Side-chain chemistry at a nanobody interface with a bacterial pyridoxal phosphate homeostasis protein

A surface of helices, loops and short stretches of strand poses a mixed chemical problem: a binder must cover small nonpolar patches while accommodating the charged side chains and backbone groups between them. The site considered here, on a bacterial pyridoxal phosphate homeostasis protein, is such a surface. All structures and outcomes described below are computed, and none has been measured.

The target sequence is: MNSIEDSVKRVQEKIGNACARAGRNPSGVRLIAVTKTVDQERIQKAVSCGIKDFGENYVQEAKKKIEELPRGLTWHMIGYIQTNKIKFIPKLFHYIHSADRWEVLERLDQYEKPLKVLFEMNISGESSKHGTTEEGLKKILEKIHTLKYIKPVGLMTMAPYTEKSEGVRNIFRTLREILSRVNREFNLDMNELSMGMSSDFEVAIEEGATMVRIGTALFGERQ

The starting nanobody is: QWQLVESGGGLVQAGGSLRLSCTASGFTFSDYFMGWYRQTAGNEREWVAWIGPSGTTAYADSVKGRFTISRDNAKNTVYLQMNSLKPEDTAVYYCAANLPGLATNDGKTYWGQGTPVTVSS

Backbone model:
């Protein structure tokens, strides 16, 4: 039986074991349940299992779910931010993982609501993928002190799908190394690394992930 | 209202054995990952071992083959059997209870007060 409860326990065991292998406290890893295309009944089951962090890709889908689910949950915007949707984000979400350009941050700041922000990095270099480069990140960070409500907390990346999770270890390590470098260069203390999904989160934890974004391993494939 | 109480620490000669116990109350023990950490003065706590609700175990490299973690859900107790002890194992040992992935809310990691272990050469 593959109940959501069983899936949560299985994922929690894998998180714990990966942390143990890396010499890390398991409380340093947040499980973000990815809810795109997941119905409200299954989300409510995840809430009853103690999950409080949920990730959504699309603002309008997220709005409906947030309005219908219990208060006290933490919502993470993990999808690409379309300029015409920015006005909805500060009211719905607590975290943004997908910041990749200055104009989005500047417009978000104008809504005067605290927002924790991770910057999405395109580590693989594919021009068709979202995310900024290290140089682009530095240009954002040069100006970040001018914003009042945006709180930079870390970096995010998506690794390409691979059946062998070891094949993406270098991508996760690179993200951690970029975080260290930009923290030193800009005298920042960002400490979040959002990396690792259903197929590779154990490797991501071994490389320092603090947030893992789990959809399929919790909710199964789309039916 | 939750409580974790460690016992079994003490003084032992190198090569000896000790068994630590940690009895839990105030939460659903069978749902929690139970673990042992240790700390020497001036250093951060170091992970030693974990045991999950289903009995899956993991160990730090420094203790593999010498230490065994186990749990008894009927007694709400986790154990650490420490064999072939070395002076480097000298530390205060802490019991911990955690729900991995849920640490962002309400401080879900519970810590005991610790039990000292001294391994003399």
């Amino acid at each position: 039986m593959n109940s959501i409860e069983d899936s949560v326990k299985r994922v929690q065991e894998k998180i714990g074991n990966a942390c143990a292998r890396a010499g890390r406290n398991p409380s340093g890893v947040r499980l973000i349940a990815v809810t795109k295309t997941v119905d409200q009944e299954r989300i409510q089951k995840a809430v009853s299992c103690g999950i409080k962090d949920f990730g959504e890709n699309y603002v309008q889908e997220a709005k409906k779910k947030i309005e219908e689910l219990p208060r006290g949950l933490t919502w993470h915007m993990i999808g690409y931010i379309q300029t015409n949707k920015i006005k909805f984000i500060p009211k719905l979400f607590h975290y943004i993982h997908s910041a990749d350009r200055w104009e989005v941050l500047e417009r978000l700041d104008q809504y005067e609501k605290p927002l924790k922000v991770l910057f999405e990095m395109n580590i693989s270099g594919e021009s068709s993928k979202h995310g900024t480069t290290e140089e682009g990140l530095k240009k954002i960070l040069e100006k970040i002190h001018t914003l009042k409500y945006i709180k930079p907390v870390g970096l995010m990346t998506m690794a390409p799908y691979t059946e062998k999770s070891e094949g993406v270890r270098n991508i996760f390590r690179t993200l951690r190394e970029i975080l260290s470098r930009v923290n030193r260069e800009f005298n920042l203390d960002m400490n979040e690394l959002s990396m690792g999904m259903s197929s590779d989160f154990e490797v991501a934890i071994e490389e320092g992930a603090t947030m893992v974004r789990i959809g399929t391993a919790l909710f199964g494939e789309r039916q | 209202q939750w409580q974790l109480v460690e016992s079994g620490g003490g003084l032992v000669q190198a090569g000896g054995s000790l068994r630590l116990s940690c009895t839990a109350s105030g939460f659903t023990f069978s749902d929690y990952f139970m673990g042992w950490y240790r700390q020497t003065a001036g250093n951060e706590r170091e992970w030693v071992a974990w045991i999950g609700p289903s009995g899956t175990t993991a160990y730090a490299d420094s203790v593999k083959g010498r230490f065994t973690i186990s749990r008894d859900n009927a007694k709400n107790t986790v154990y650490l059997q420490m064999n072939s002890l070395k002076p480097e194992d000298t530390a205060v040992y802490y019991c911990a209870a955690n729900l991995p992935g849920l640490a962002t809310n309400d401080g879900k990691t519970y810590w005991g007060q610790g039990t000292p272990v001294t391994v003399s050469s």

Residues are numbered sequentially along each chain, not by an antibody scheme. Initially, binder F33 in CDR1 lies against target Q12 and E13, and framework W47 against target G23. In CDR2, W50 and A58 meet target P26 and A20, while S54 hydrogen-bonds to target E13. In CDR3, P100 and G101 form backbone hydrogen bonds with the target, and D106 pairs with target K52. Each step edits the best design so far, called the incumbent, and is judged against it.

Step 1. Changing N to G at position 98, L to I at position 102 and A to F at position 103 gives a design that ranks higher and becomes the incumbent. Within CDR3, G98 gives up marginal contact with target P26 and S27, and I102 keeps target G50 but loses I51. F103 covers target P26 as well as the S27 that alanine reaches. The added ring plausibly helps, but the joint edits leave the credit unassigned.

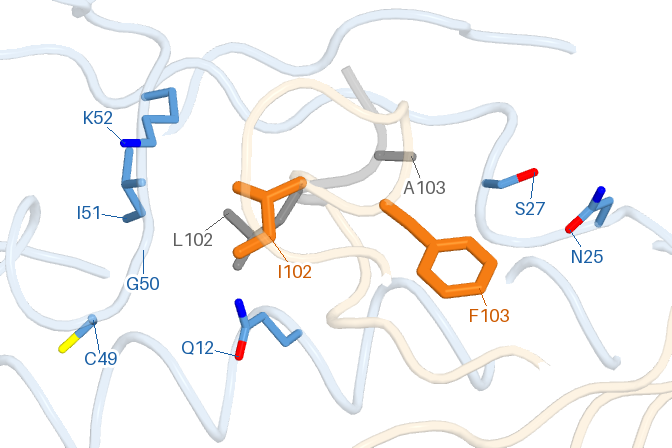
L to I at position 102 and A to F at position 103 near target S27, G50 and I51, with old side chains gray, new ones orange and target residues blue. Here and below, any dashes link polar atoms that lie close in one sampled model; the text follows the consensus of the predictions, so the two can differ.

Step 2. The edit W to L at position 50 is computed to be unfavorable. In the incumbent, this CDR2 tryptophan hydrogen-bonds to target N25 and rests against N25 and P26. Leucine meets target A20 and P26 but has no side-chain donor. The binder shifts, and new contacts elsewhere apparently fail to compensate as its W47 leaves target R24 and N25.

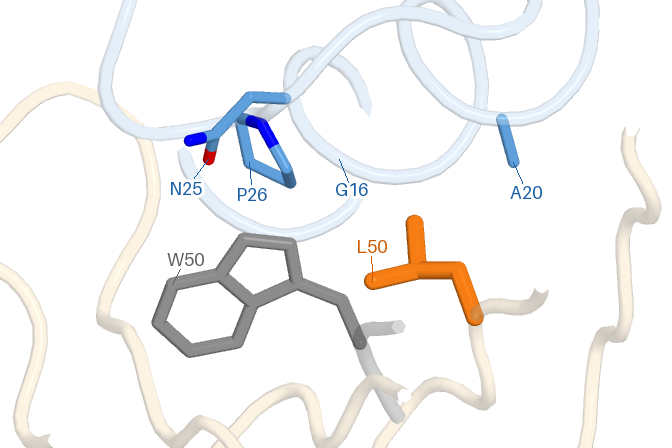
W to L at position 50, with target A20, N25 and P26.

Step 3. With F to I at position 103, the design ranks lower. Isoleucine contacts target R30 instead of P26 and S27, suggesting that a flat aromatic ring covers the proline and its neighbor better than a branched aliphatic group does.

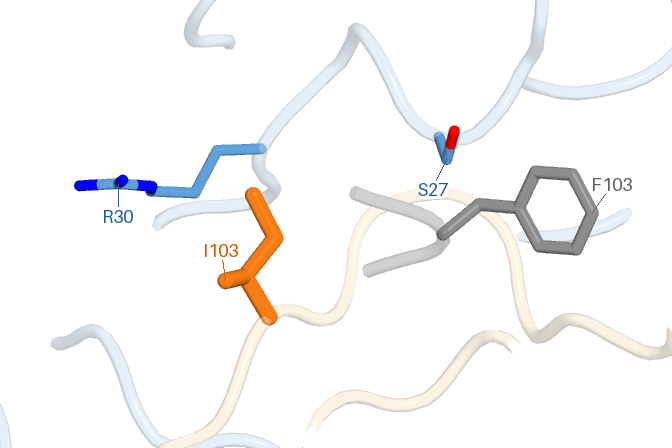
F to I at position 103 near target S27 and R30, with the old binder laid onto the new pose.

Step 4. Combining S to D at position 54, A to L at position 58 and I to L at position 102 ranks far lower. The incumbent's residues contact target E13, A20 and G50, respectively, whereas the variant cannot be placed reliably. Charge repulsion near E13 or crowding at A20 is conceivable, but this step isolates neither.

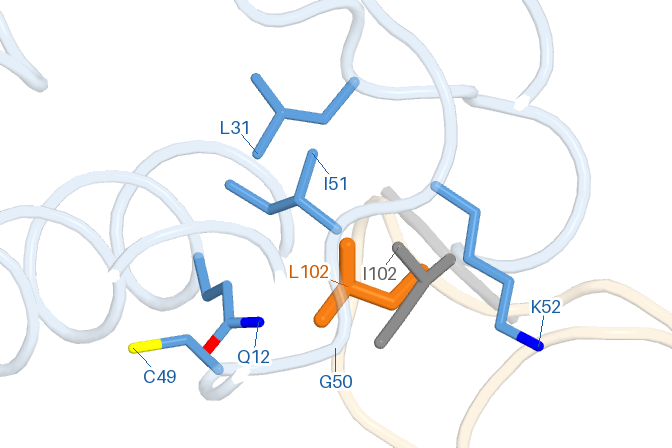
I to L at position 102, with target G50, I51 and K52.

Step 5. The edit I to Y at position 102 is computed to be strongly unfavorable. Isoleucine sits against target G50, and with tyrosine no dependable binding geometry emerges. Packing against glycine brings a side chain close to the backbone, where a long phenolic group may not fit.

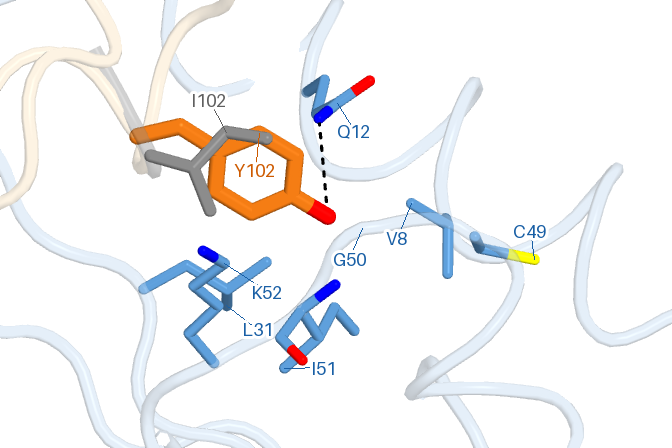
I to Y at position 102, with target Q12, L31 and G50.

Step 6. Changing W to M at position 50 lowers the ranking. Like leucine, methionine touches target A20 and P26 without bonding to N25, and binder W47 again leaves target R24 and N25 as the pose moves. Hydrophobicity alone thus seems a poor substitute for the indole's shape and donor group.

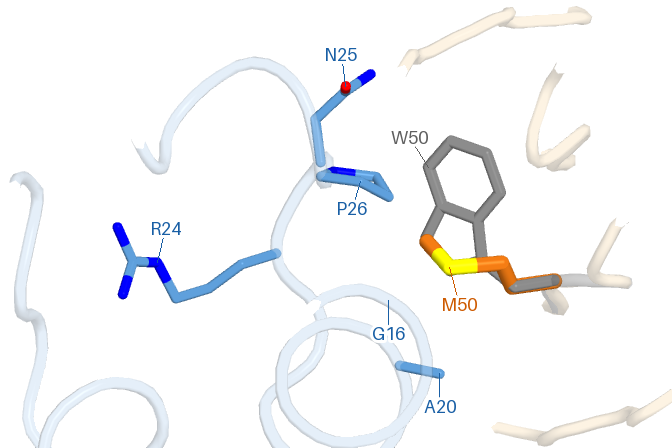
W to M at position 50 near target A20, N25 and P26, with the old binder laid onto the new pose.

Step 7. The variant with L to S at position 99 ranks far lower. This CDR3 leucine only grazes target Q12, so its contacts do not explain why serine leaves the complex without a credible arrangement. Leucine may instead support the loop's own shape.

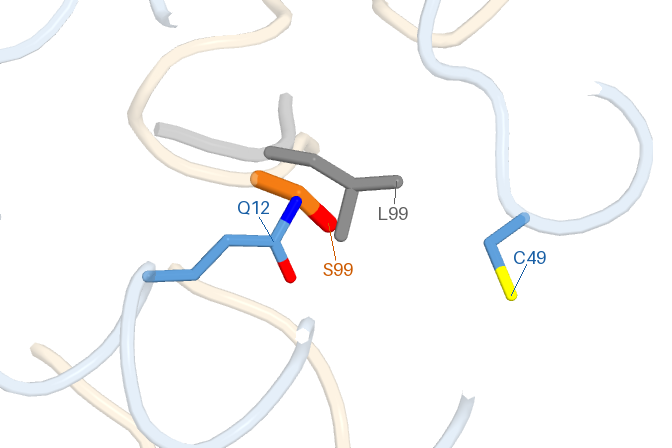
L to S at position 99, with target Q12 and C49.

Step 8. Changing G to K at position 101 is computed to be highly unfavorable. The glycine backbone hydrogen-bonds to the backbone of L31 in a target strand, while the lysine variant has no reliable placement. Such a close approach probably depends on glycine's small size or conformational freedom.

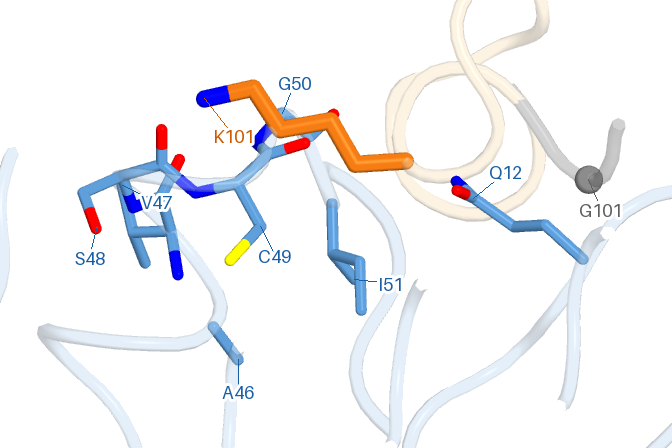
G to K at position 101, laid onto the earlier pose near target Q12, C49 and I51.

Step 9. The edit S to D at position 54 leaves the ranking about level, and the incumbent stays. The hydrogen bond to target E13 gives way to a glancing contact with N17, so that bond appears dispensable. Aspartate alone also fails to account for step 4, which points to the other edits or their combination.

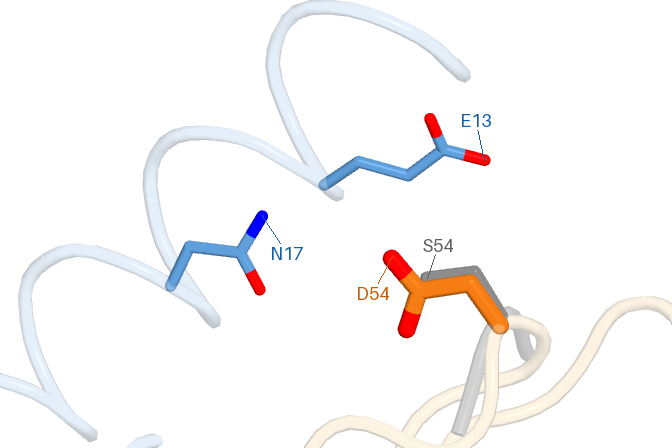
S to D at position 54, with target E13 and N17.

Step 10. With P to N at position 100, the design ranks much lower. Proline nestles against Q12, I15 and G16 on a target helix, and its backbone hydrogen-bonds to Q12. Asparagine yields no trustworthy complex, perhaps because it removes both the nonpolar ring and its restraint on CDR3.

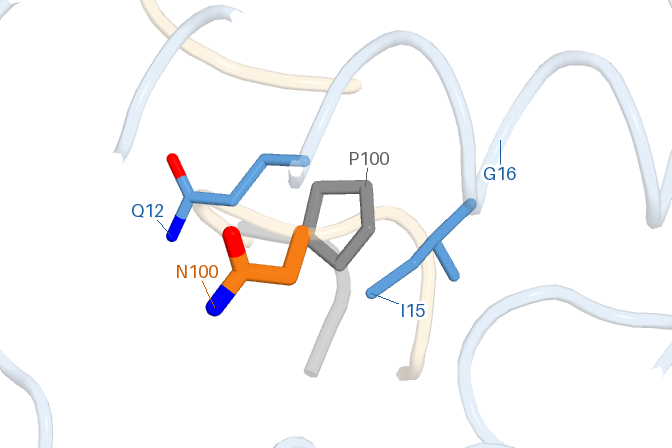
P to N at position 100, laid onto the earlier pose near target Q12, I15 and G16.

Step 11. The edit L to T at position 99 is computed to be unfavorable. Both residues merely brush target Q12, yet the binder moves: W47 trades target R24 and N25 for A20, and binder D31 loses its salt bridge to target K9. Together with the serine result, this suggests that small polar residues support the loop less well than leucine.

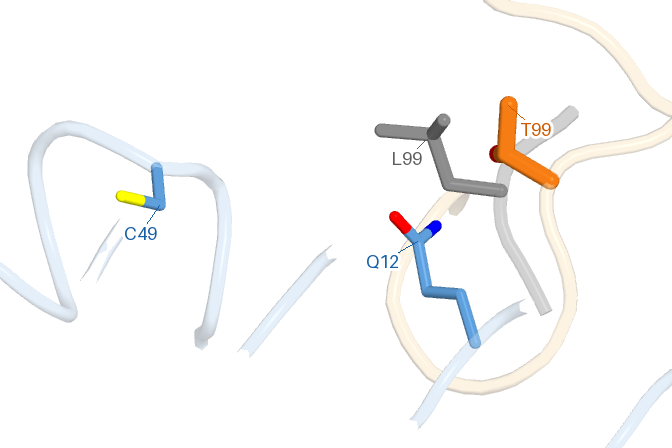
L to T at position 99, with target Q12 and C49.

Step 12. Changing S to V at position 54 makes essentially no difference to the ranking and is not retained. Valine finds no persistent partner, and both the hydrogen bond to target E13 and the bridge from binder D31 to target K9 disappear. These polar interactions may offer little advantage over contact with water.

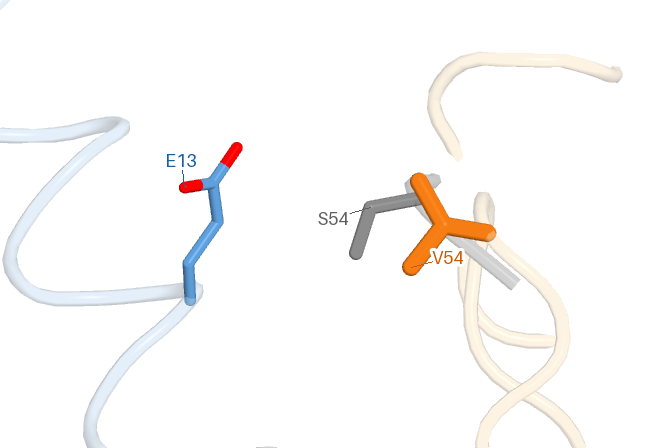
S to V at position 54, with target E13.

Step 13. Together, L to T at position 99, P to I at position 100 and T to E at position 104 rank far lower. In the incumbent, P100 fits against the target helix, while L99 skims target Q12 and T104 skims target S27 and R30. The variant's binding mode is unresolved. T99 is unfavorable alone and losing proline is a likely further cost, but the effect of E104 is unknown.

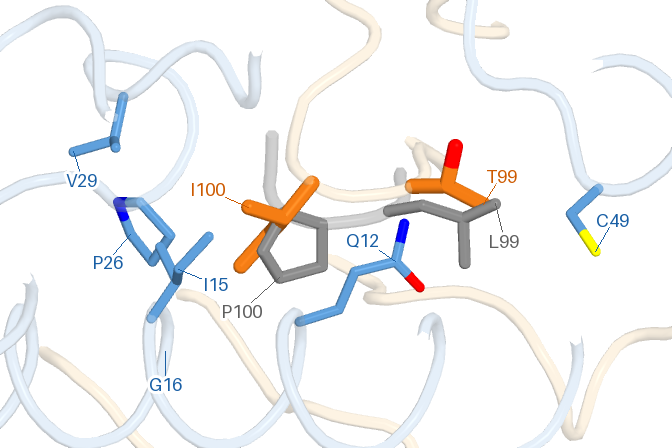
L to T at position 99 and P to I at position 100, with target Q12, I15 and G16.

Step 14. The edit F to Y at position 33 is computed to be favorable and passes into the incumbent. Either ring lies against target G16. Elsewhere, binder W50 gains a hydrogen bond to the backbone of target R24, while binder D31 loses its bridge to target K9. The hydroxyl has no evident target partner, so it may act indirectly, by adjusting how W50 sits.

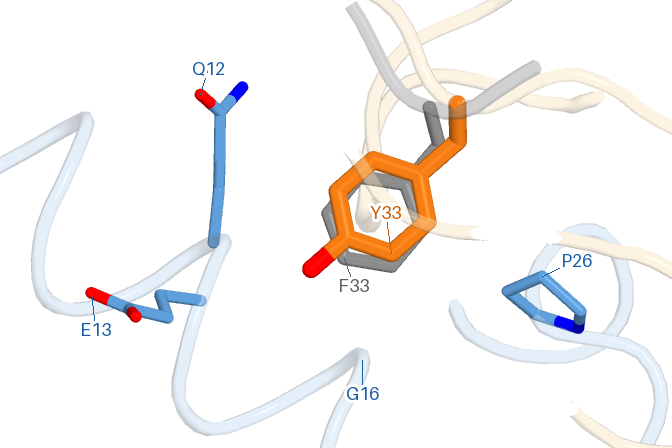
F to Y at position 33, with target Q12, E13, G16 and P26.

Step 15. With G to E at position 107, the design ranks far higher and becomes the incumbent. Neither residue makes lasting contact with the target, but its CDR3 neighbors change partners. Binder N105 now hydrogen-bonds to the backbone of target G50 and leans on K52, binder K108 meets target G50, and binder D106 loses a salt bridge to target R30. Glutamate plausibly favors a loop conformation that brings these new contacts within reach.

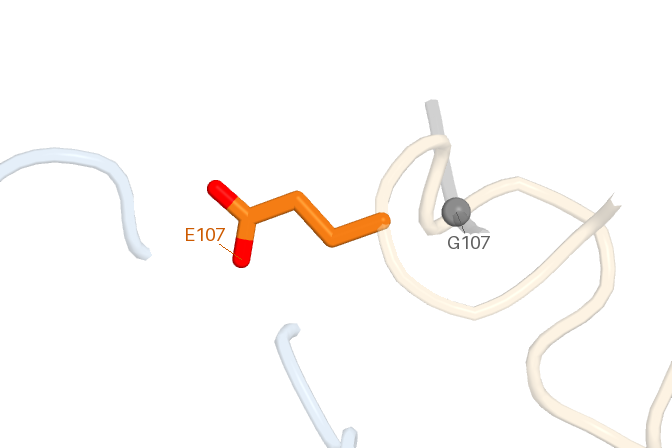
G to E at position 107, with the old binder laid onto the new pose and no target residue close enough to draw.

Step 16. The edit P to W at position 100 ranks far lower. Proline's fit against target Q12, I15 and G16 gives way to no convincing pose. Since polar asparagine and bulky tryptophan both fare badly, the position seems to need proline's compactness and rigidity.

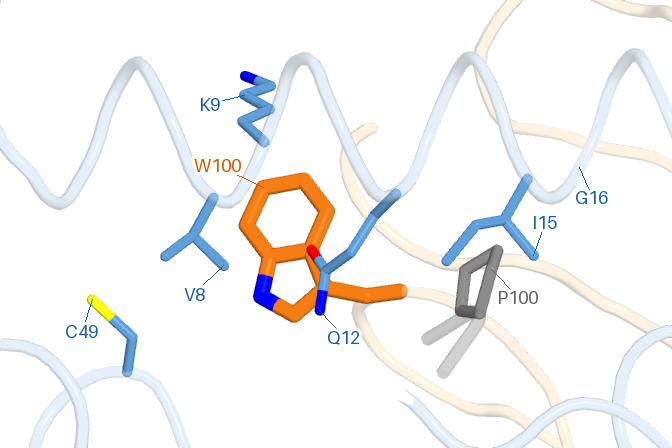
P to W at position 100, laid onto the earlier pose near target Q12, I15 and G16.

The best design overall is that of step 15, carrying Y33, G98, I102, F103 and E107. It ranks far higher than the start, and its interface is predicted with confidence.

Its sequence is: QWQLVESGGGLVQAGGSLRLSCTASGFTFSDYYMGWYRQTAGNEREWVAWIGPSGTTAYADSVKGRFTISRDNAKNTVYLQMNSLKPEDTAVYYCAAGLPGIFTNDEKTYWGQGTPVTVSS

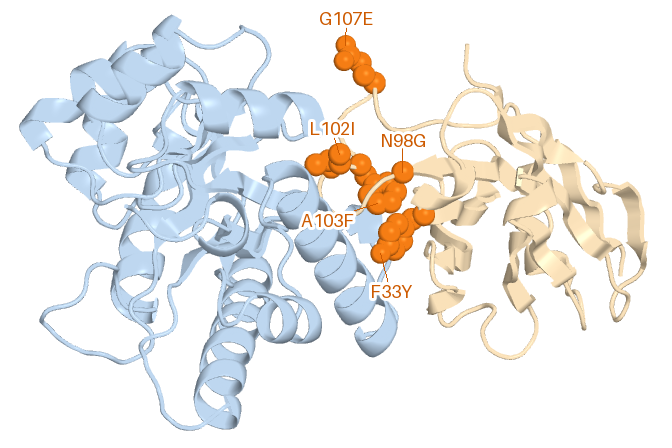
The final complex, with the target pale blue, the binder pale orange and side chains that differ from the start as orange spheres.

Against this target, the predictions favor a CDR3 that approaches closely, with proline at position 100 on the helix bearing target Q12, I15 and G16, and glycine at 101 bonding to the backbone of target L31. They favor a moderate aliphatic residue at 102 against target G50 and I51, and an aromatic ring at 103 over target P26 and S27. Binder N105 and K108 extend the interface around target G50. Outside CDR3, tryptophan is preferred at 50, where it spans target G16, C19, A20 and P26 and bonds to the R24 backbone, accompanied by binder Y37, W47 and A58.

Tyrosine at 33, leucine at 99 and glutamate at 107 are also favored, apparently for indirect reasons, whereas position 54 accepts serine, aspartate or valine. For predicted binding, the edits to avoid are replacement of P100 or G101, tyrosine at 102, small polar residues at 99, and aliphatic substitutes for the rings at 50 and 103.